Client: How does a binder grip a site where nonpolar patches and exposed backbone lie among charged side chains? My target is cobalt-precorrin 5A hydrolase from Nocardia mexicana: MEGGQGEGWGVVSGAGEEFVVGVGLRPSTGAAEIVAAVREVVGDNVVRCLATVERRAGAVGLIDAATELGVPIVSFGAAELAGVEVPNPDARTAAAVGAPSVAEAAALLAAGGDLVVPKRVRSGVTVAVARCPR

My starting minibinder is: SSERRRLIWEYMREMYRRAGSRLFYYYMYKELIELKKNADSPEGRELYEDFRDVFREFNRELLRQNPANDAADADNADDADDDRRRRRR

Backbone model:
Amino acid sequence: MEGGQGEGWGVVSGAGEEFVVGVGLRPSTGAAEIVAAVREVVGDNVVRCLATVERRAGAVGLIDAATELGVPIVSFGAAELAGVEVPNPDARTAAAVGAPSVAEAAALLAAGGDLVVPKRVRSGVTVAVARCPR
Amino acid sequence: SSERRRLIWEYMREMYRRAGSRLFYYYMYKELIELKKNADSPEGRELYEDFRDVFREFNRELLRQNPANDAADADNADDADDDRRRRRR
């Protein structure tokens, strides 16, 4: 009998976990696009908050999206985001915002755990997901 | 109502001044979400809509006052980042 099975089915390690979705968006990005992108990457998991760069925290689409999703926004200054090591840095974002990736850096700072969904772009909305420690 | 919206504006202005941007947004979003939960009654809905509308206009005014925050639509990761893998002919 070959012991050590159970891994083939995939043991779920997300029970009770909370997540932060970091978002990168234009000032004009609509709420429907934001909600769709967030829901695609988070599924049924619990979202503690969305996270973004401070100058986007008041975007109208984000106000409407956060309200529909029922989660608050946590924002960070560009300098705070600049200090975060991210797997998918982008030179254009660094030049424009002063940080390597808004979505990944904000998710990591707000969550305090690991990045579990790296940067993805859907309809001009950039999302990334980080896990909160227990 | 017009008077309620004026009071909400002054509340937001004072909160922003005293608490700064990060705490302002954190609390305004939490309050907006709570108001939406109570928007089943006509009174609750009117309050929610007044708060939401003022919050939107307050943010538009903040952006007008700081033109750097209105800079380039691509100042966050957007569709342009996906185009790095472009195949040109």

Consultant: It must cover those patches while satisfying the polar groups it buries. The structures here are computed, so every effect on binding is a prediction, not a measurement.

Client: The binder's Tyr29 hydrogen-bonds to the target backbone at Ala57 and Ile63, and rests against Ile63, Ala66, Pro72 and Ile73. What does Y29F do?

Consultant: It is predicted to destabilize the complex greatly, leaving no reliable pose. Only the hydroxyl is removed, so its hydrogen bonds probably matter. The starting design remains the template, our best so far.

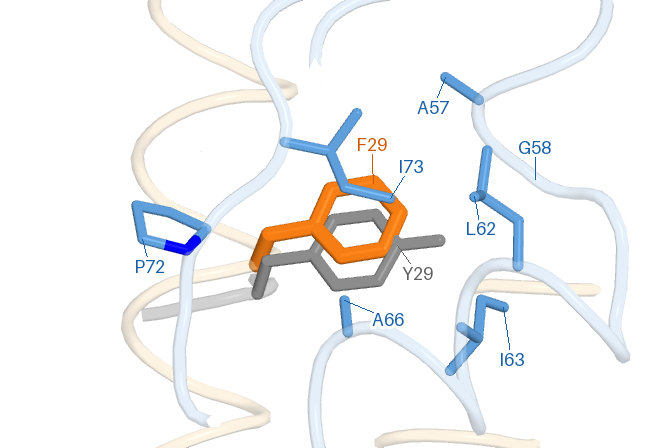
Y29F near target Ala57, Ile63 and Pro72, with the old side chain gray, the new orange and the target's residues blue. The close-ups each come from a single predicted structure, whose polar contacts are dashed; the text follows the consensus of the predictions, so the two can differ.

Client: And Y29H with A80L, where binder Ala80 grazes target Arg92?

Consultant: The modelled interface deteriorates sharply, and the binder's placement becomes uncertain. Histidine may not reach tyrosine's backbone partners, though either mutation could contribute.

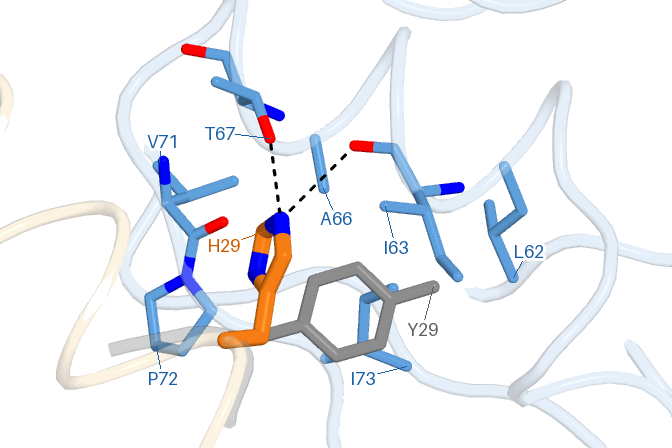
Y29H beside target Ile63, Ala66 and Pro72.

Client: What about D83A, at a binder loop residue without a steady target contact?

Consultant: Predicted binding is essentially unchanged, and the template stays. Binder Asp75 gains contact with target Val102, but the alanine finds no partner, suggesting this position contributes little.

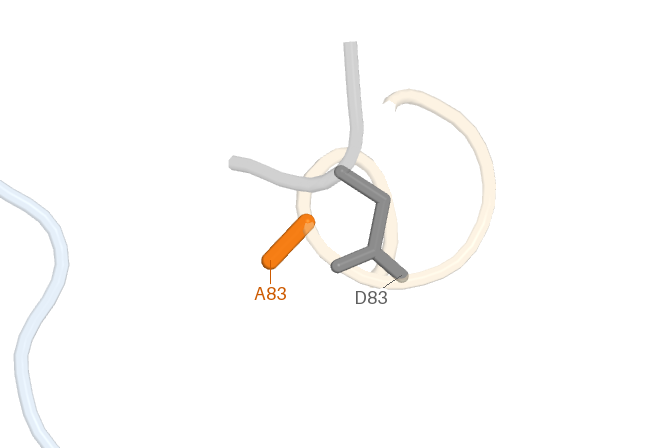
D83A, with no target residue close enough to draw.

Client: Binder Ile33 lies against target Gly70, Val71 and Pro72. How does I33M fare?

Consultant: It is predicted to weaken binding severely, with no dependable pose. That target loop may prefer a compact, branched side chain to flexible methionine.

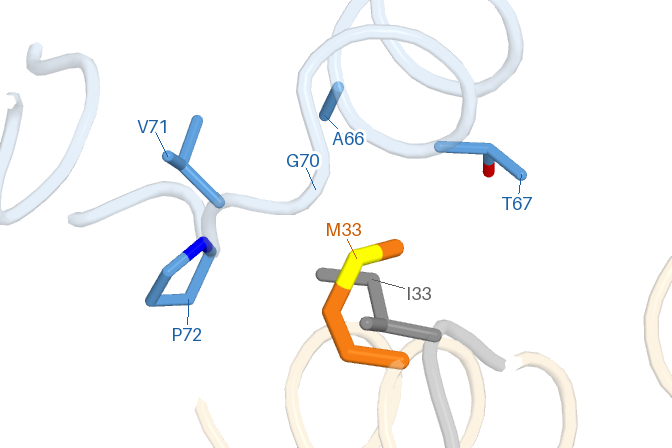
I33M at target Gly70, Val71 and Pro72.

Client: The next round pairs F55Q with A68S. Binder Phe55 covers target Ile63, while Ala68 brushes the target's Arg55.

Consultant: Together they are predicted to impair binding greatly, and no clear arrangement emerges. Losing nonpolar cover over Ile63 is a plausible cause, but neither mutation is tested alone.

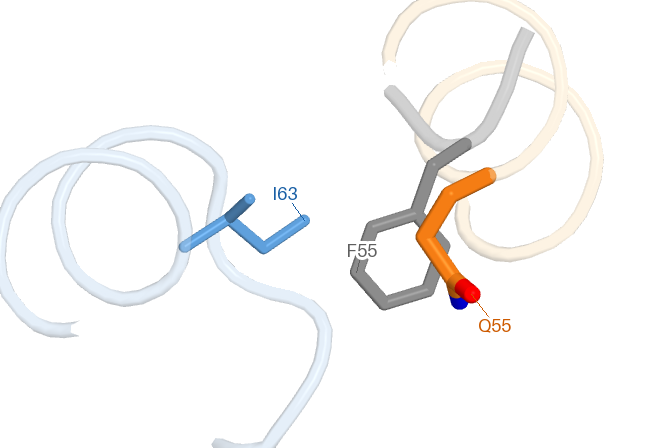
F55Q next to target Ile63.

Client: What of I33W with D73L? Binder Ile33 meets that same loop, and Asp73 has no lasting target contact.

Consultant: The pair is predicted to destabilize the complex badly, leaving the pose unresolved. Tryptophan may crowd the loop, although the leucine could share the blame.

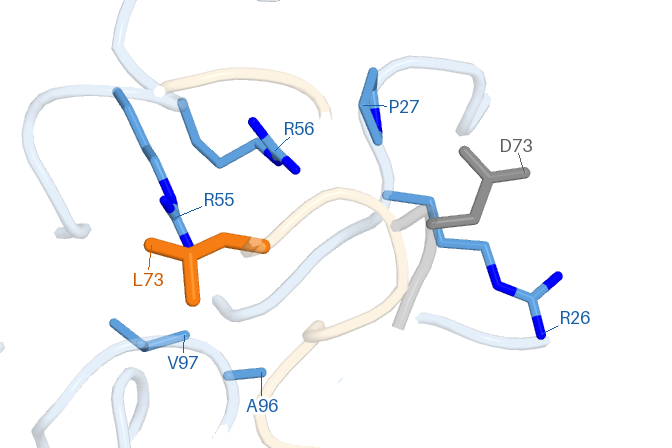
D73L overlaid on the template's pose, near target Pro27, Arg55 and Arg56.

Client: And I33Y alone, replacing the isoleucine against target Gly70 through Pro72?

Consultant: Again the modelled interface deteriorates steeply, without a trustworthy pose. Every replacement tried there is longer than isoleucine, suggesting limited room.

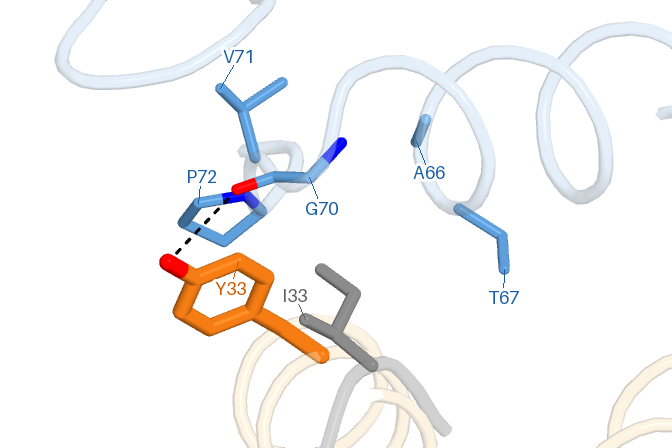
I33Y facing target Gly70, Val71 and Pro72.

Client: Now Y25H with R56F. Binder Tyr25 touches target Ala57 and Gly58; binder Arg56 touches target Val60 and forms a salt bridge with Asp64.

Consultant: This is predicted to strengthen binding greatly and becomes the template. His25 keeps the Ala57 contact and hydrogen-bonds to target Ser75. Phe56 gives up the salt bridge but covers target Val60 and Ile63, while binder Asn69 leaves target Arg55. The new hydrogen bond, the broader nonpolar cover or both could explain the gain.

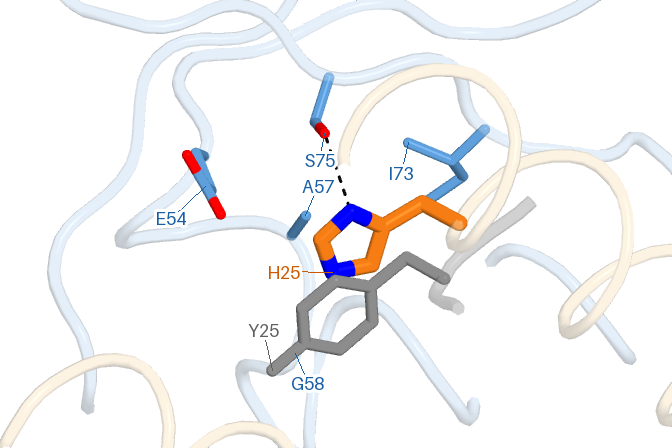
Y25H among target Glu54, Ala57 and Ser75.

Client: What does D73G do, given that binder Asp73 has no regular partner on the target?

Consultant: Predicted binding holds level, so the template stands. Gly73 skims target Pro27 and Arg56, and binder Asn69 regains target Arg55; these contacts seem peripheral.

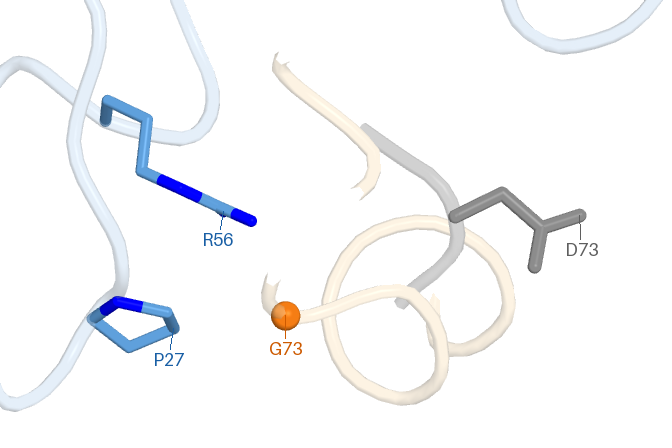
D73G near target Pro27 and Arg56, with the old binder overlaid on the new pose.

Client: Consider H25Y with Y48F. Binder His25 contacts target Ala57 and Ser75, and Tyr48 hydrogen-bonds to the target's Thr67.

Consultant: These are predicted to weaken binding substantially. Tyr25 still touches Ala57 and Phe48 touches Thr67, but both hydrogen bonds vanish, as does binder Leu32's contact with Thr67. That fits a useful role for histidine without isolating it.

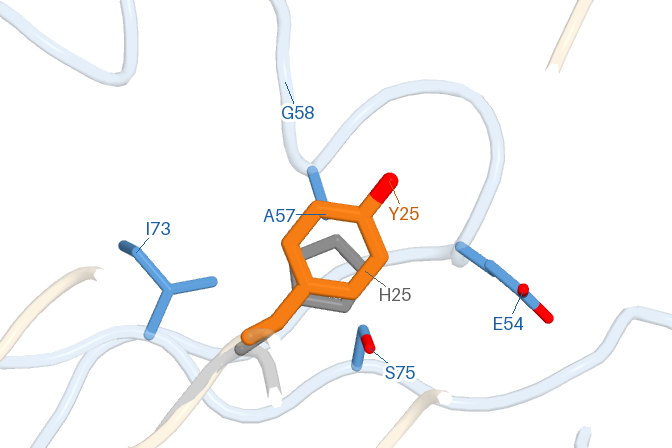
H25Y beside target Ala57 and Ser75.

Client: Binder Asn59 sits against target Gly58. What happens with N59L?

Consultant: The mutation is predicted to impair binding severely, and the binder has no settled position. Glycine leaves backbone exposed, which may suit a polar amide better than leucine.

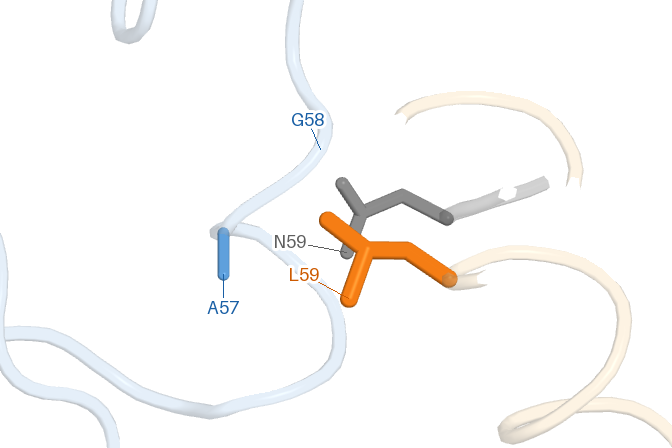
N59L near target Ala57 and Gly58.

Client: How about D75Y with D83Q? Binder Asp75 lightly touches target Arg55 and Arg56, while binder Asp83 has no steady partner.

Consultant: Predicted binding hardly moves, and neither is kept. Tyr75 grazes target Val97 and Gln83 stays free. The pose shifts, adding polar links from binder Tyr16, Ser21 and Asp73 to target Glu54, Ser75 and Arg55, respectively. The contacts do not explain why no gain follows.

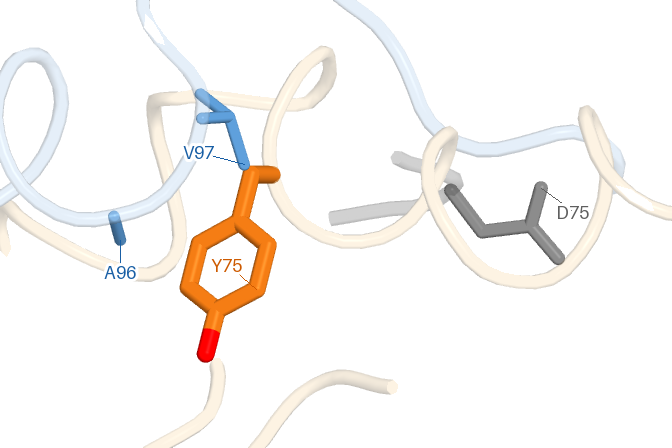
D75Y near target Ala96 and Val97, with the old binder overlaid on the new pose.

Client: And R22L with R52H? Binder Arg22 rests on target Val74 and Phe76 and pairs with Glu80; binder Arg52 touches target Ile63 and pairs with Asp64.

Consultant: The modelled interface deteriorates. Leu22 keeps the nonpolar contacts, His52 hydrogen-bonds to Asp64, and binder Tyr16 bonds to target Glu54. Both salt bridges are lost, however, and either loss could be responsible.

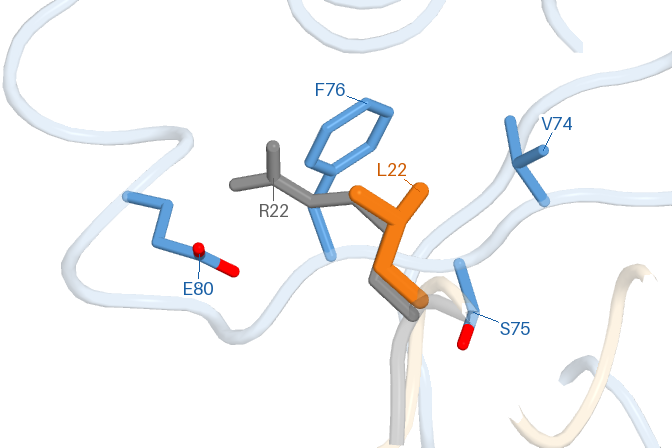
R22L by target Val74, Phe76 and Glu80.

Client: What about Y29S? Binder Tyr29 now hydrogen-bonds to the backbone of target Ala57 and touches Ile63, Ala66, Pro72 and Ile73.

Consultant: It is predicted to improve binding and joins the template. In a shifted pose, Ser29 touches Pro72 and Ile73 and hydrogen-bonds to the Ile73 backbone. Binder Arg22 gains a bond to the backbone of target Ser75, while binder His25 loses its Ser75 bond, and binder Leu32 and Ile33 leave target Thr67. Serine shares a hydroxyl with tyrosine that phenylalanine and histidine lack, so bonding to backbone may matter more here than a ring.

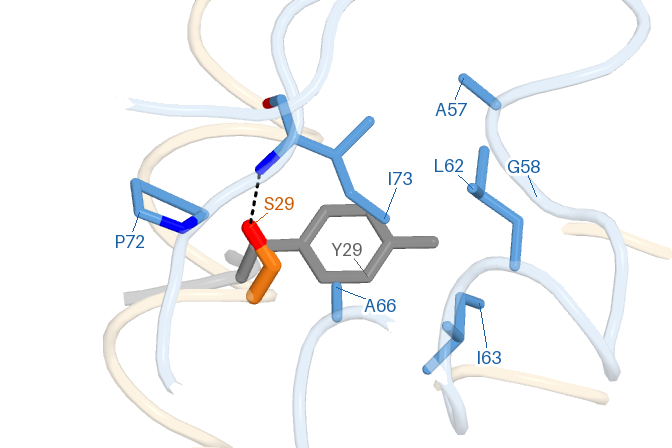
Y29S among target Ala57, Pro72 and Ile73.

Client: Take F55K with A77V. Binder Phe55 contacts target Ile63, and Ala77 contacts the target's Ala96.

Consultant: They are predicted to destabilize the complex. Lys55 still reaches Ile63, but Val77 has no steady partner. As the pose shifts, binder Arg22 leaves target Val74, binder Tyr26 loses its backbone bond to target Ile73, and binder Asp78 nears the like-charged target Asp90. Charge on a nonpolar patch may be costly, though valine could contribute too.

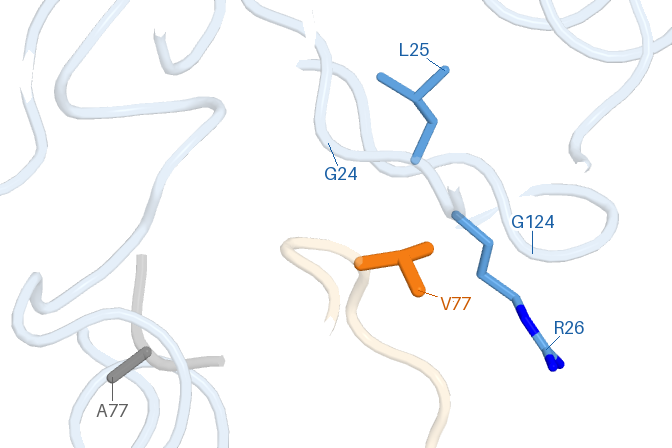
A77V near target Gly24, Leu25 and Arg26, with the old binder overlaid on the new pose.

Client: And S29R, replacing the serine that meets target Pro72 and Ile73?

Consultant: That is predicted to weaken binding drastically, with no credible pose. Arginine is long and charged, and probably cannot reproduce either hydroxyl's fit against the backbone.

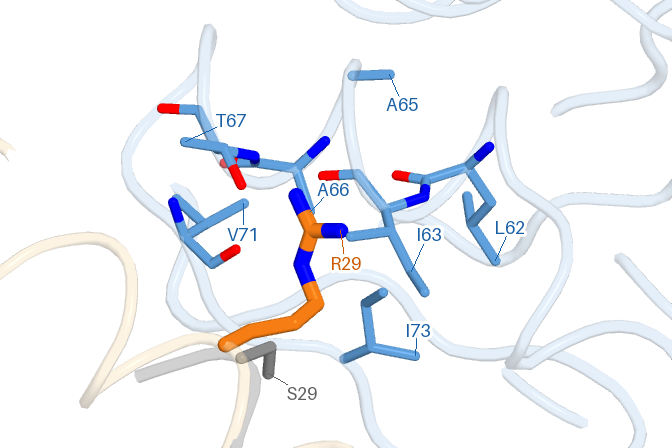
S29R overlaid on the template's pose, near target Ile63, Ala66 and Ile73.

Client: Which design comes out best overall?

Consultant: The one carrying Y25H, Y29S and R56F, which together are predicted to stabilize the complex greatly relative to the start: SSERRRLIWEYMREMYRRAGSRLFHYYMSKELIELKKNADSPEGRELYEDFRDVFFEFNRELLRQNPANDAADADNADDADDDRRRRRR

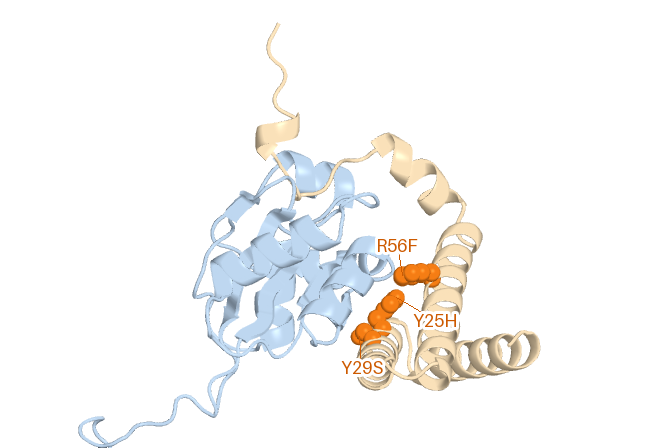
The final complex, with the target pale blue, the binder pale orange and side chains that differ from the start as orange spheres.

Client: So what does this target want from a binder?

Consultant: The predictions favor an interface carried by the binder's second and third helices. On the second, they favor a hydroxyl at 29 that reaches target backbone, compact Ile33 against the target's Gly70 loop, and probably His25 beside target Ala57. On the third, they favor polar Asn59 at target Gly58 and probably Phe55 and Phe56 over the target's Val60 and Ile63 patch. Binder Arg22 and Arg52 appear worth keeping opposite target Glu80 and Asp64, though the evidence for these, the histidine and the phenylalanines comes from paired mutations. The predictions argue against losing the hydroxyl at 29, lengthening 33, making 55 polar or putting leucine at 59, and show no gain from the mutations tried in the binder's acidic tail.